# Editing a minibinder against an S1 motif protein

The target is an S1 motif domain-containing protein from Gammaproteobacteria.

Target sequence: MTERRAEDASRDLVAAYKCRFMADHVGEEFEGMVSGVTAFGLFITLDQGLVDGLIHVSSLKNDYYHYDPVMQRLTAEHSQERFALGDRMMVKVVRVDVQDRKIDFELVCRV

Starting 79-residue binder: GRRVLALDGDFDVSKDGLEEQVAEAFERAREDGFDEVLLAFTFEDDDGEERTVRVYVHANAPVDYDDFWEFYNYLRDLQ

This is the structural model for those sequences.
């Protein structure tokens, strides 16, 4: 129990630092990779594990999105653009909630 | 083809109410043989234009209600 709490506290401190660091970089662009796909968006891990954040599906091009949890893929019905685990992209930091340790990204372009 | 059950996203703001509505929709879809649930959420963007997010989710997909609640709150904060 004590060992788990020390590990949890260490991870919390690192996560808080990364989030606070990114709060000074809102509006800046970074390269990253899709590390998770949900019905509601794309989890993005920036290169070298710098931070994790989320592109909300509502910030993507206006379209009908098809979520495939087995393939870990979102597909835009009309544009046919596909977003899948492992895809690389440039993202912009658009919001940082330091208290909740949430970073929101917006897609800039595919790499 | 595919049979789709639509859930319009103007939901009650309570977390428990939203989870109940979403759970009921997926349960109904599975019981009634729908292939997918269409989640449709209408919000007003930064420019004041009405937008609708539409996402098809397989009826048998695992639903993470915390992710759904987070997304719903995100849309509310946009309005």
């Amino acid at each position: 129990m004590t060992e788990r709490r020390a590990e949890d506290a260490s991870r919390d401190l690192v996560a808080a630092y990364k989030c606070r660091f990114m709060a000074d970089h809102v509006g800046e662009e970074f390269e990253g990779m899709v590390s998770g796909v949900t019905a509601f968006g794309l989890f993005i891990t920036l290169d070298q594990g710098l931070v994790d954040g989320l592109i909300h599906v509502s910030s993507l091009k206006n379209d009908y999105y098809h979520y495939d949890p087995v393939m870990q893929r979102l597909t835009a019905e009309h544009s046919q653009e596909r977003f899948a685990l492992g895809d690389r992209m440039m993202v912009k930091v658009v919001r940082v909630d330091v208290q909740d340790r949430k970073i929101d990204f917006e897609l800039v372009c595919r790499v | 083809g595919r049979r789709v059950l639509a859930l319009d996203g103007d939901f009650d703001v309570s977390k428990d109410g939203l989870e109940e509505q979403v759970a009921e929709a997926f349960e109904r879809a599975r019981e009634d043989g729908f292939d997918e649930v269409l989640l449709a959420f209408t919000f007003e963007d930064d420019d004041g234009e009405e937008r609708t997010v539409r996402v098809y989710v397989h009826a048998n997909a695992p639903v993470d209600y915390d992710d759904f609640w987070e997304f719903y709150n995100y849309l509310r904060d946009l309005q």

All structures and binding effects here are computed, and none is measured.

## Binder helix 2 and the central strands

Q: Does the binder edit D67E make the predicted association less stable?

A: Yes, it becomes less stable, so the starting design remains the parent, the best design so far. Binder D67, in helix 2, rests against target F40. Glutamate keeps the charge and adds one carbon, yet the complex can no longer be modelled with confidence. The contacts do not explain why.

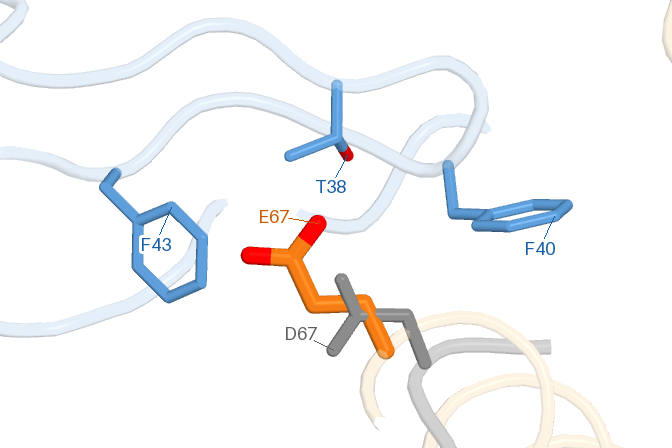
D67E near target T38, F40 and F43, with the old side chain gray, the new one orange and target residues blue. Only one of the repeated predictions is pictured each time, with dashes for its possible hydrogen bonds; the discussion ignores those that don't recur across predictions.

Q: If we swap in R54Y, A61N and F71Y, is the binder expected to hold on differently?

A: Yes, its predicted hold weakens. In the parent, R54 in strand 3 hydrogen-bonds to target Y64 and pairs backbones with target Y65. Loop residue A61 meets target P69, and F71 in helix 2 covers target F40, V57 and S58. The variant has no reliable placement. Losing arginine's hydrogen bond or crowding either other site could be responsible.

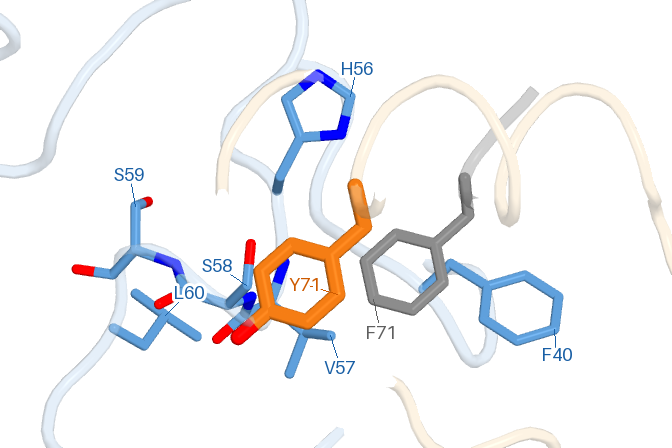
F71Y, laid onto the parent's pose, near target F40, H56, V57 and S58.

Q: I only have budget for predicted gains in binding. Does V53Y qualify?

A: It doesn't; computed binding goes down. Binder V53, in strand 3, sits against target S58, while the tyrosine variant finds no convincing position. A large ring may not fit where the compact valine does.

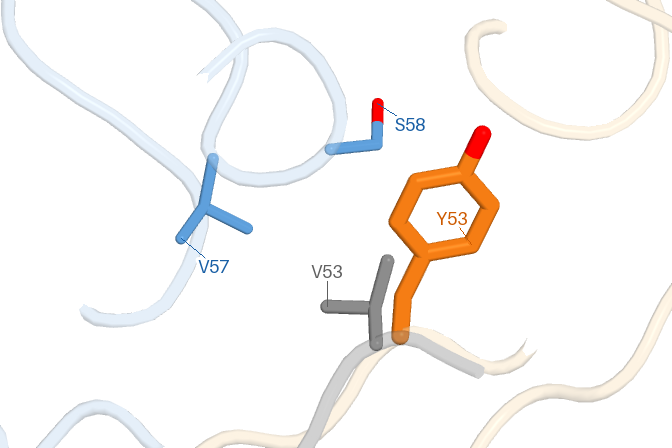
V53Y, laid onto the parent's pose, near target V57 and S58.

Q: Does the L39F, V55T, Y74L variant retain less predicted affinity than the parent?

A: Yes, it retains less. Binder L39 in strand 2 touches target F40, V55 in strand 3 meets target A39 and V57, and Y74 in helix 2 leans on target H56. The edits add bulk, put a hydroxyl in a nonpolar patch and remove a ring, respectively. The resulting complex is uncertain, and no edit can be singled out.

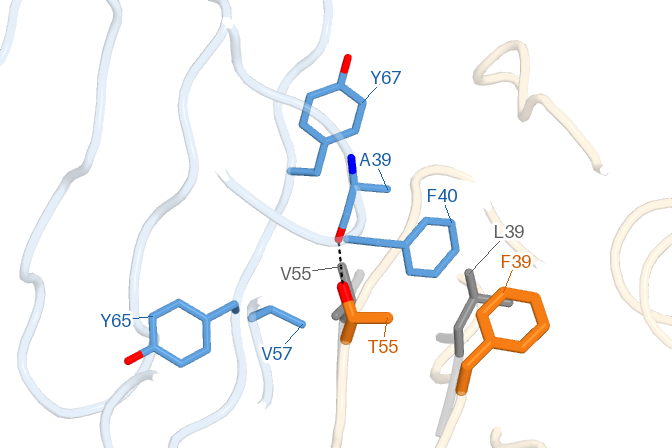
V55T and L39F near target A39, F40 and V57.

## Binder strand 3 and its surroundings

Q: Do E36T, D67F and F71M strengthen predicted binding?

A: No, it gets weaker, and the pose is unresolved. Binder E36, in strand 2, only grazes target H66, while D67 and F71 both lie against target F40. A new ring at 67 may not make up for trading the broad ring at 71 for a flexible methionine.

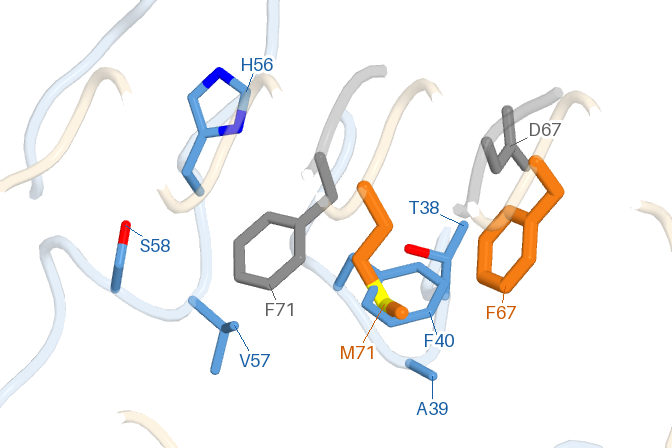
F71M and D67F, laid onto the parent's pose, near target F40, H56 and V57.

Q: Do R51N, V53T and V57F make the modelled association less stable?

A: Yes, it is less stable, with no trustworthy arrangement. All three lie in binder strand 3. R51 brushes target S58, L60 and N62, V53 contacts target S58, and V57 contacts target Y67. Threonine's polarity or phenylalanine's bulk could disturb this closely fitted strand.

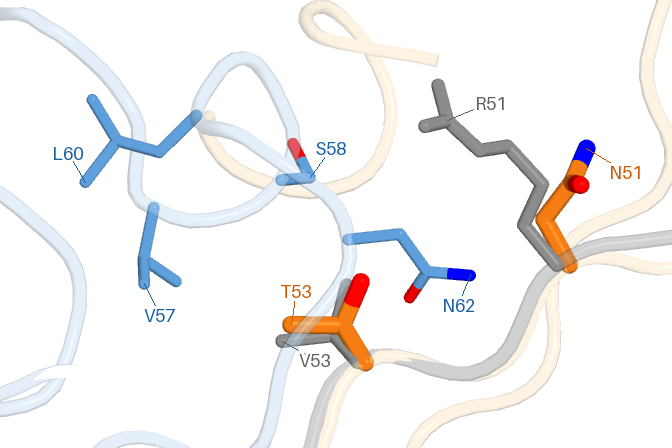
V53T and R51N, laid onto the parent's pose, near target S58, L60 and N62.

Q: With L39M, V55A and F71H swapped in, does the predicted grip change?

A: Yes, it loosens, and the binder's position becomes doubtful. The original residues together cover target A39, F40, V57 and S58. Methionine is more flexible, alanine smaller and histidine more polar than what each replaces, so together they probably cover this largely nonpolar patch less well.

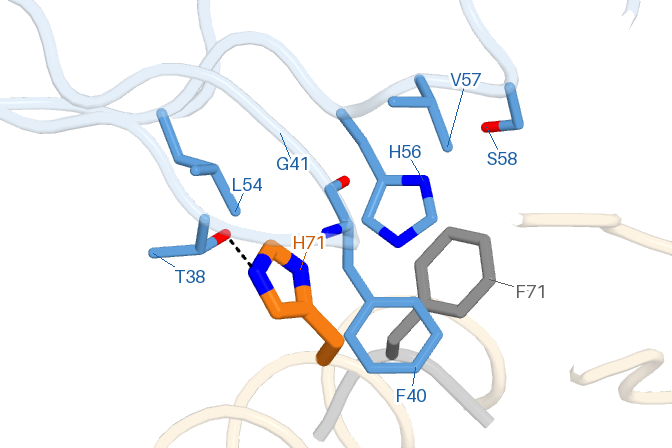
F71H near target F40, H56, V57 and S58.

Q: If only predicted improvements count, does E36K, Y56P, Y74R qualify?

A: It doesn't; expected binding falls, and no dependable complex emerges. Binder Y56, in strand 3, lies against target Y64 and H66 and forms backbone hydrogen bonds with target Y65 and Y67. Proline lacks the backbone NH for such pairing, making it a plausible cause. The added positive charges, at positions that face target H66 and H56, may also matter.

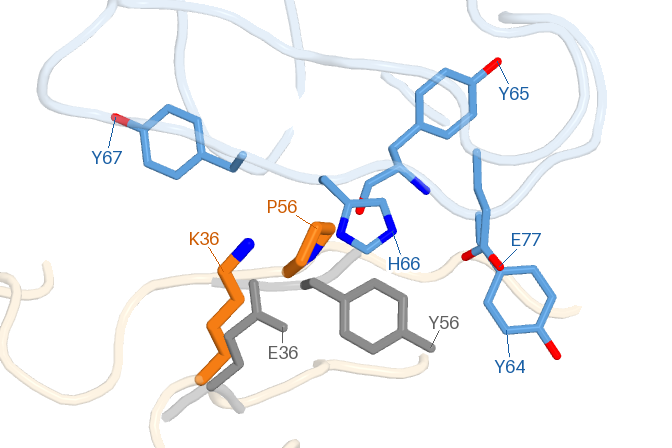
Y56P and E36K, laid onto the parent's pose, near target Y64, Y65, H66 and Y67.

## Binder strand 2 and its neighbours

Q: Does the F43Y variant retain less predicted affinity than the parent?

A: No, it holds far more and becomes the new parent. Binder position 43, in strand 2, sits against target S58 both before and after. The added hydroxyl may suit a polar neighbour such as serine, but no new hydrogen bond appears there, so the contacts leave the size of the gain unexplained.

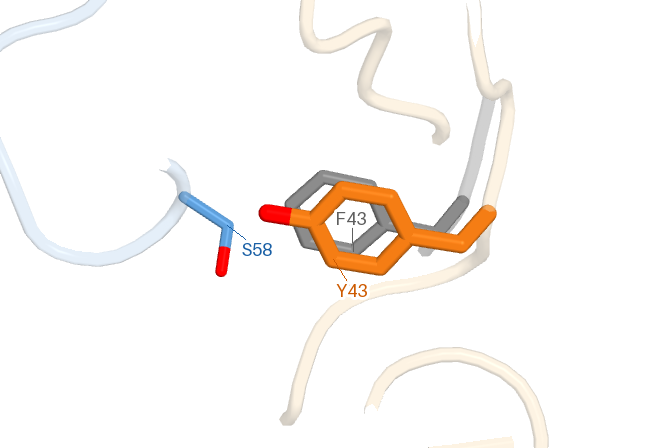
F43Y beside target S58.

Q: Do L38E, F41V and V53E strengthen computed binding?

A: No, it gets far weaker than in the F43Y parent, with no credible pose. In binder strand 2, L38 skims target Y64 and F41 meets target F40. V53 now contacts both target V57 and S58. Two new charges and a lost ring could upset the interface or the binder's own sheet.

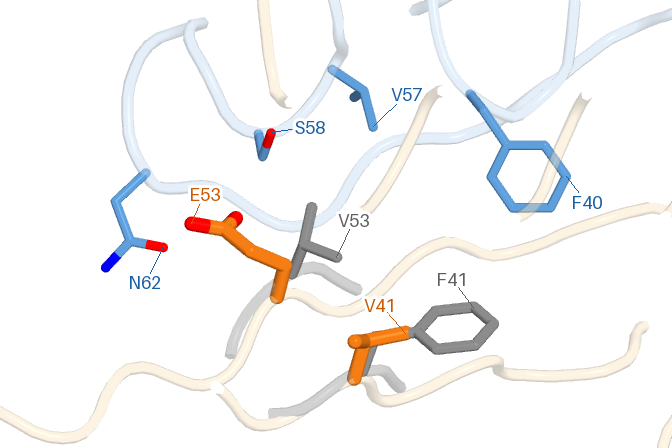
V53E and F41V, laid onto the parent's pose, near target F40, V57 and S58.

Q: Does Y74F make the predicted association less stable?

A: Yes, much less stable. Binder Y74 rests on target H56, and without its hydroxyl the binder cannot be placed reliably. That polar tip may suit the surroundings of the histidine, although the parent shows no hydrogen bond from it to the target.

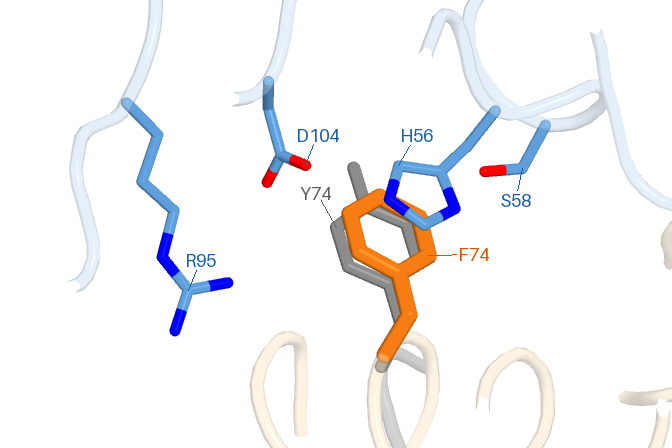
Y74F near target H56, S58, R95 and D104.

Q: If we swap in L38M, V55I and F71I, does the modelled hold change?

A: Yes, it weakens sharply, leaving the pose uncertain. Binder L38 is marginal to the interface, V55 meets target A39, V57 and Y65, and F71 spans target F40, V57 and S58. All stay hydrophobic, which suggests that shape matters too. Isoleucine cannot reproduce the flat ring at 71, though that edit is not isolated.

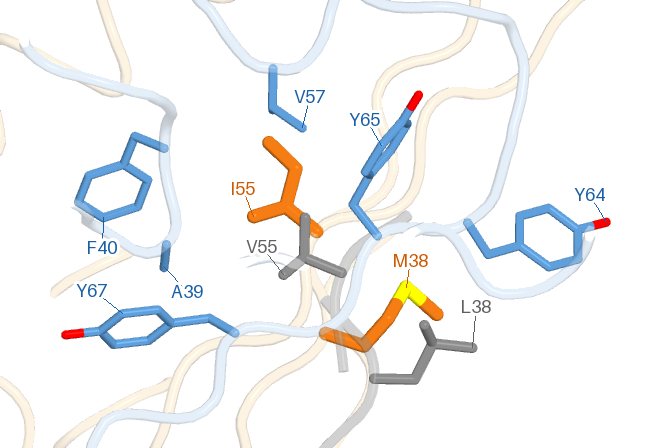
V55I and L38M near target A39, F40, V57 and Y64.

Q: Does L39D earn a place on a budget reserved for predicted gains?

A: It doesn't; computed binding drops steeply, and no clear pose remains. Binder L39 offers a nonpolar surface to target F40. Aspartate is shorter and charged, and burying it beside that ring is probably costly.

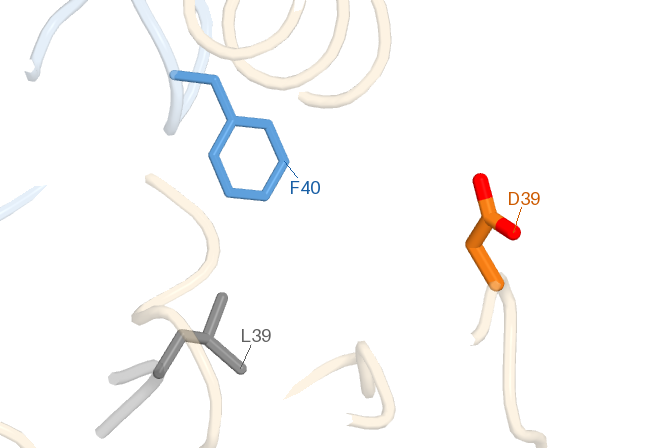
L39D, laid onto the parent's pose, beside target F40.

## Binder helix 2 and strand 3

Q: Does the E70A variant retain less predicted affinity than the parent?

A: Yes, it retains less. Binder E70, in helix 2, forms a salt bridge with target K102. The binder still docks, but alanine makes no lasting contact with the target. The missing charge pair is the likely reason for the loss.

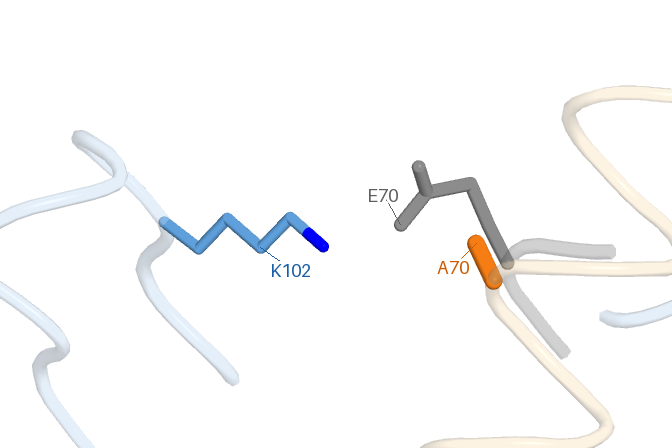
E70A near target K102.

Q: Do R54N, Y74T and L75H strengthen predicted binding?

A: No, it gets far weaker, and the model settles on no firm arrangement. Binder R54 lies along target Y64, Y74 meets target H56, and L75 in helix 2 just reaches target S58. The shorter asparagine and threonine may fall short of their aromatic partners, and histidine makes position 75 more polar.

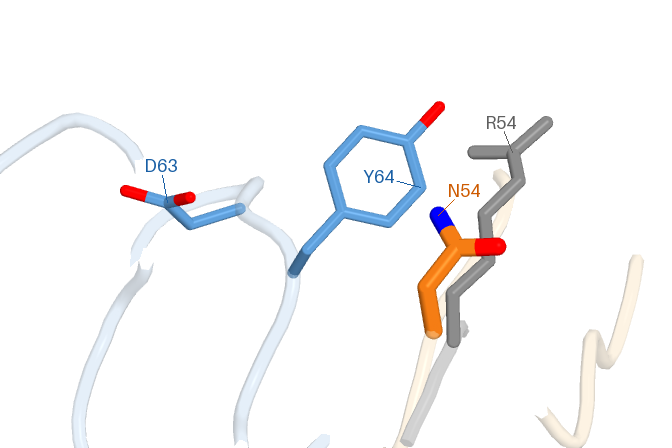
R54N near target D63 and Y64.

Q: Do V53T, F68A and L78Y make the computed association less stable?

A: Yes, far less stable, with the placement in doubt. Binder V53 contacts target V57 and S58. In helix 2, F68 contacts target F40, while L78 has no regular partner on the target. V53T now appears in two losing variants, hinting that a hydroxyl is unwelcome there, but it is never tried alone.

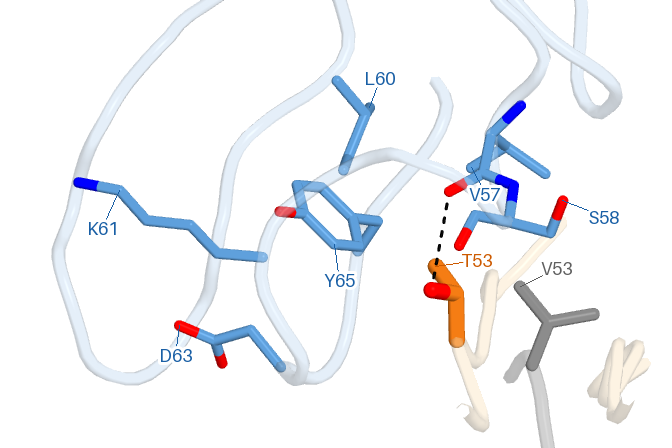
V53T near target V57, S58 and Y65.

Q: With V55I, D67E and F68A swapped in, is the binder expected to hold on differently?

A: Yes, its predicted hold improves, and this variant becomes the parent. Binder I55 keeps target A39 and V57, gives up target Y65 and reaches target F40. E67 adds target T38 to its contact with F40. A68 still touches F40, and binder loop residue V63 now does too.

Removing the ring at 68 may let its neighbours close around target F40. Each edit also appears in an earlier losing step, D67E on its own, so the benefit seems to depend on context, and none can take sole credit.

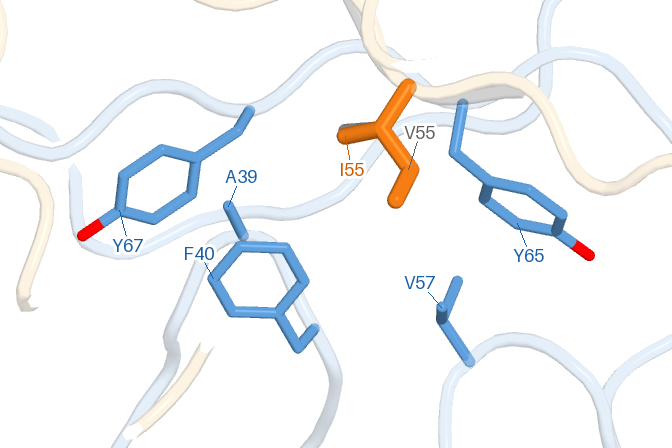
V55I near target A39, F40, V57 and Y65.

Q: If I pay only for predicted gains, does Y74F qualify on this parent?

A: It doesn't; computed binding goes down. This time the complex stays well defined, and binder F74 touches target H56 just as tyrosine does. The contacts don't explain the loss, but the hydroxyl is favored in both parents tested.

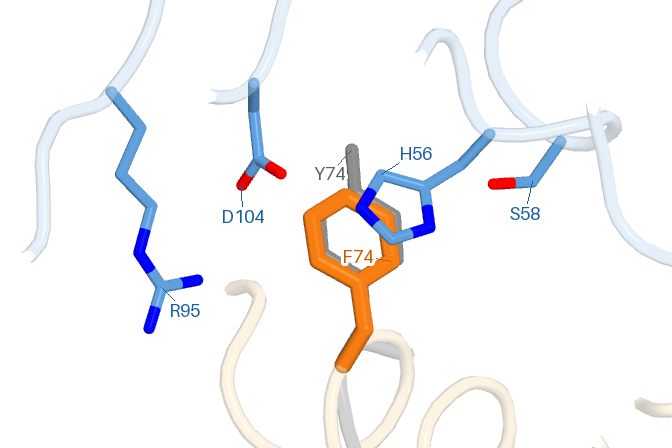
Y74F on the updated parent, near target H56, R95 and D104.

## What the target wants from a binder

The best design carries F43Y, V55I, D67E and F68A. It has a confidently modelled interface and far better predicted binding than the start.

Final sequence: GRRVLALDGDFDVSKDGLEEQVAEAFERAREDGFDEVLLAFTYEDDDGEERTVRIYVHANAPVDYDEAWEFYNYLRDLQ

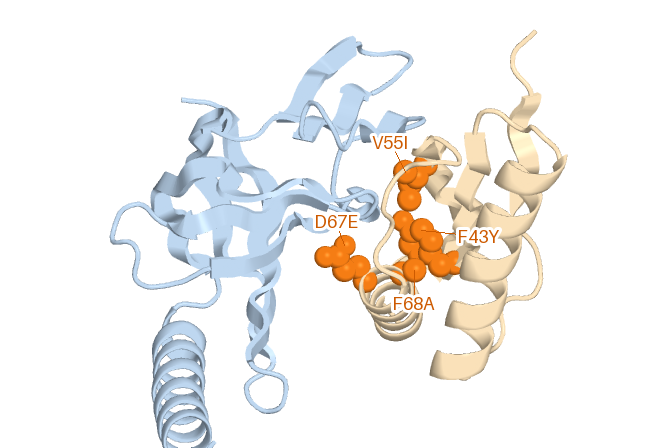
The final complex, with the target pale blue, the binder pale orange and side chains that differ from the start as orange spheres.

The predictions favor a binder strand whose backbone, at R54 and Y56, pairs with target Y65 and Y67, while those long or aromatic side chains lie along target Y64. Compact nonpolar residues at binder positions 53, 55 and 57 cover target A39, V57 and Y67.

Around target F40, they favor a mostly hydrophobic enclosure of binder L39, F41, I55, V63 and F71, with E67 and a small A68 accepted alongside I55. Single edits give the clearest preferences: binder Y43 against target S58, Y74 against target H56, and acidic E70 opposite target K102.

The predictions argue against aspartate at binder position 39, a bulky ring at 53, and removing the hydroxyl at 74 or the charge at 70. Proline in the pairing strand and replacements for F71 also look unfavorable, though that evidence comes only from combined edits.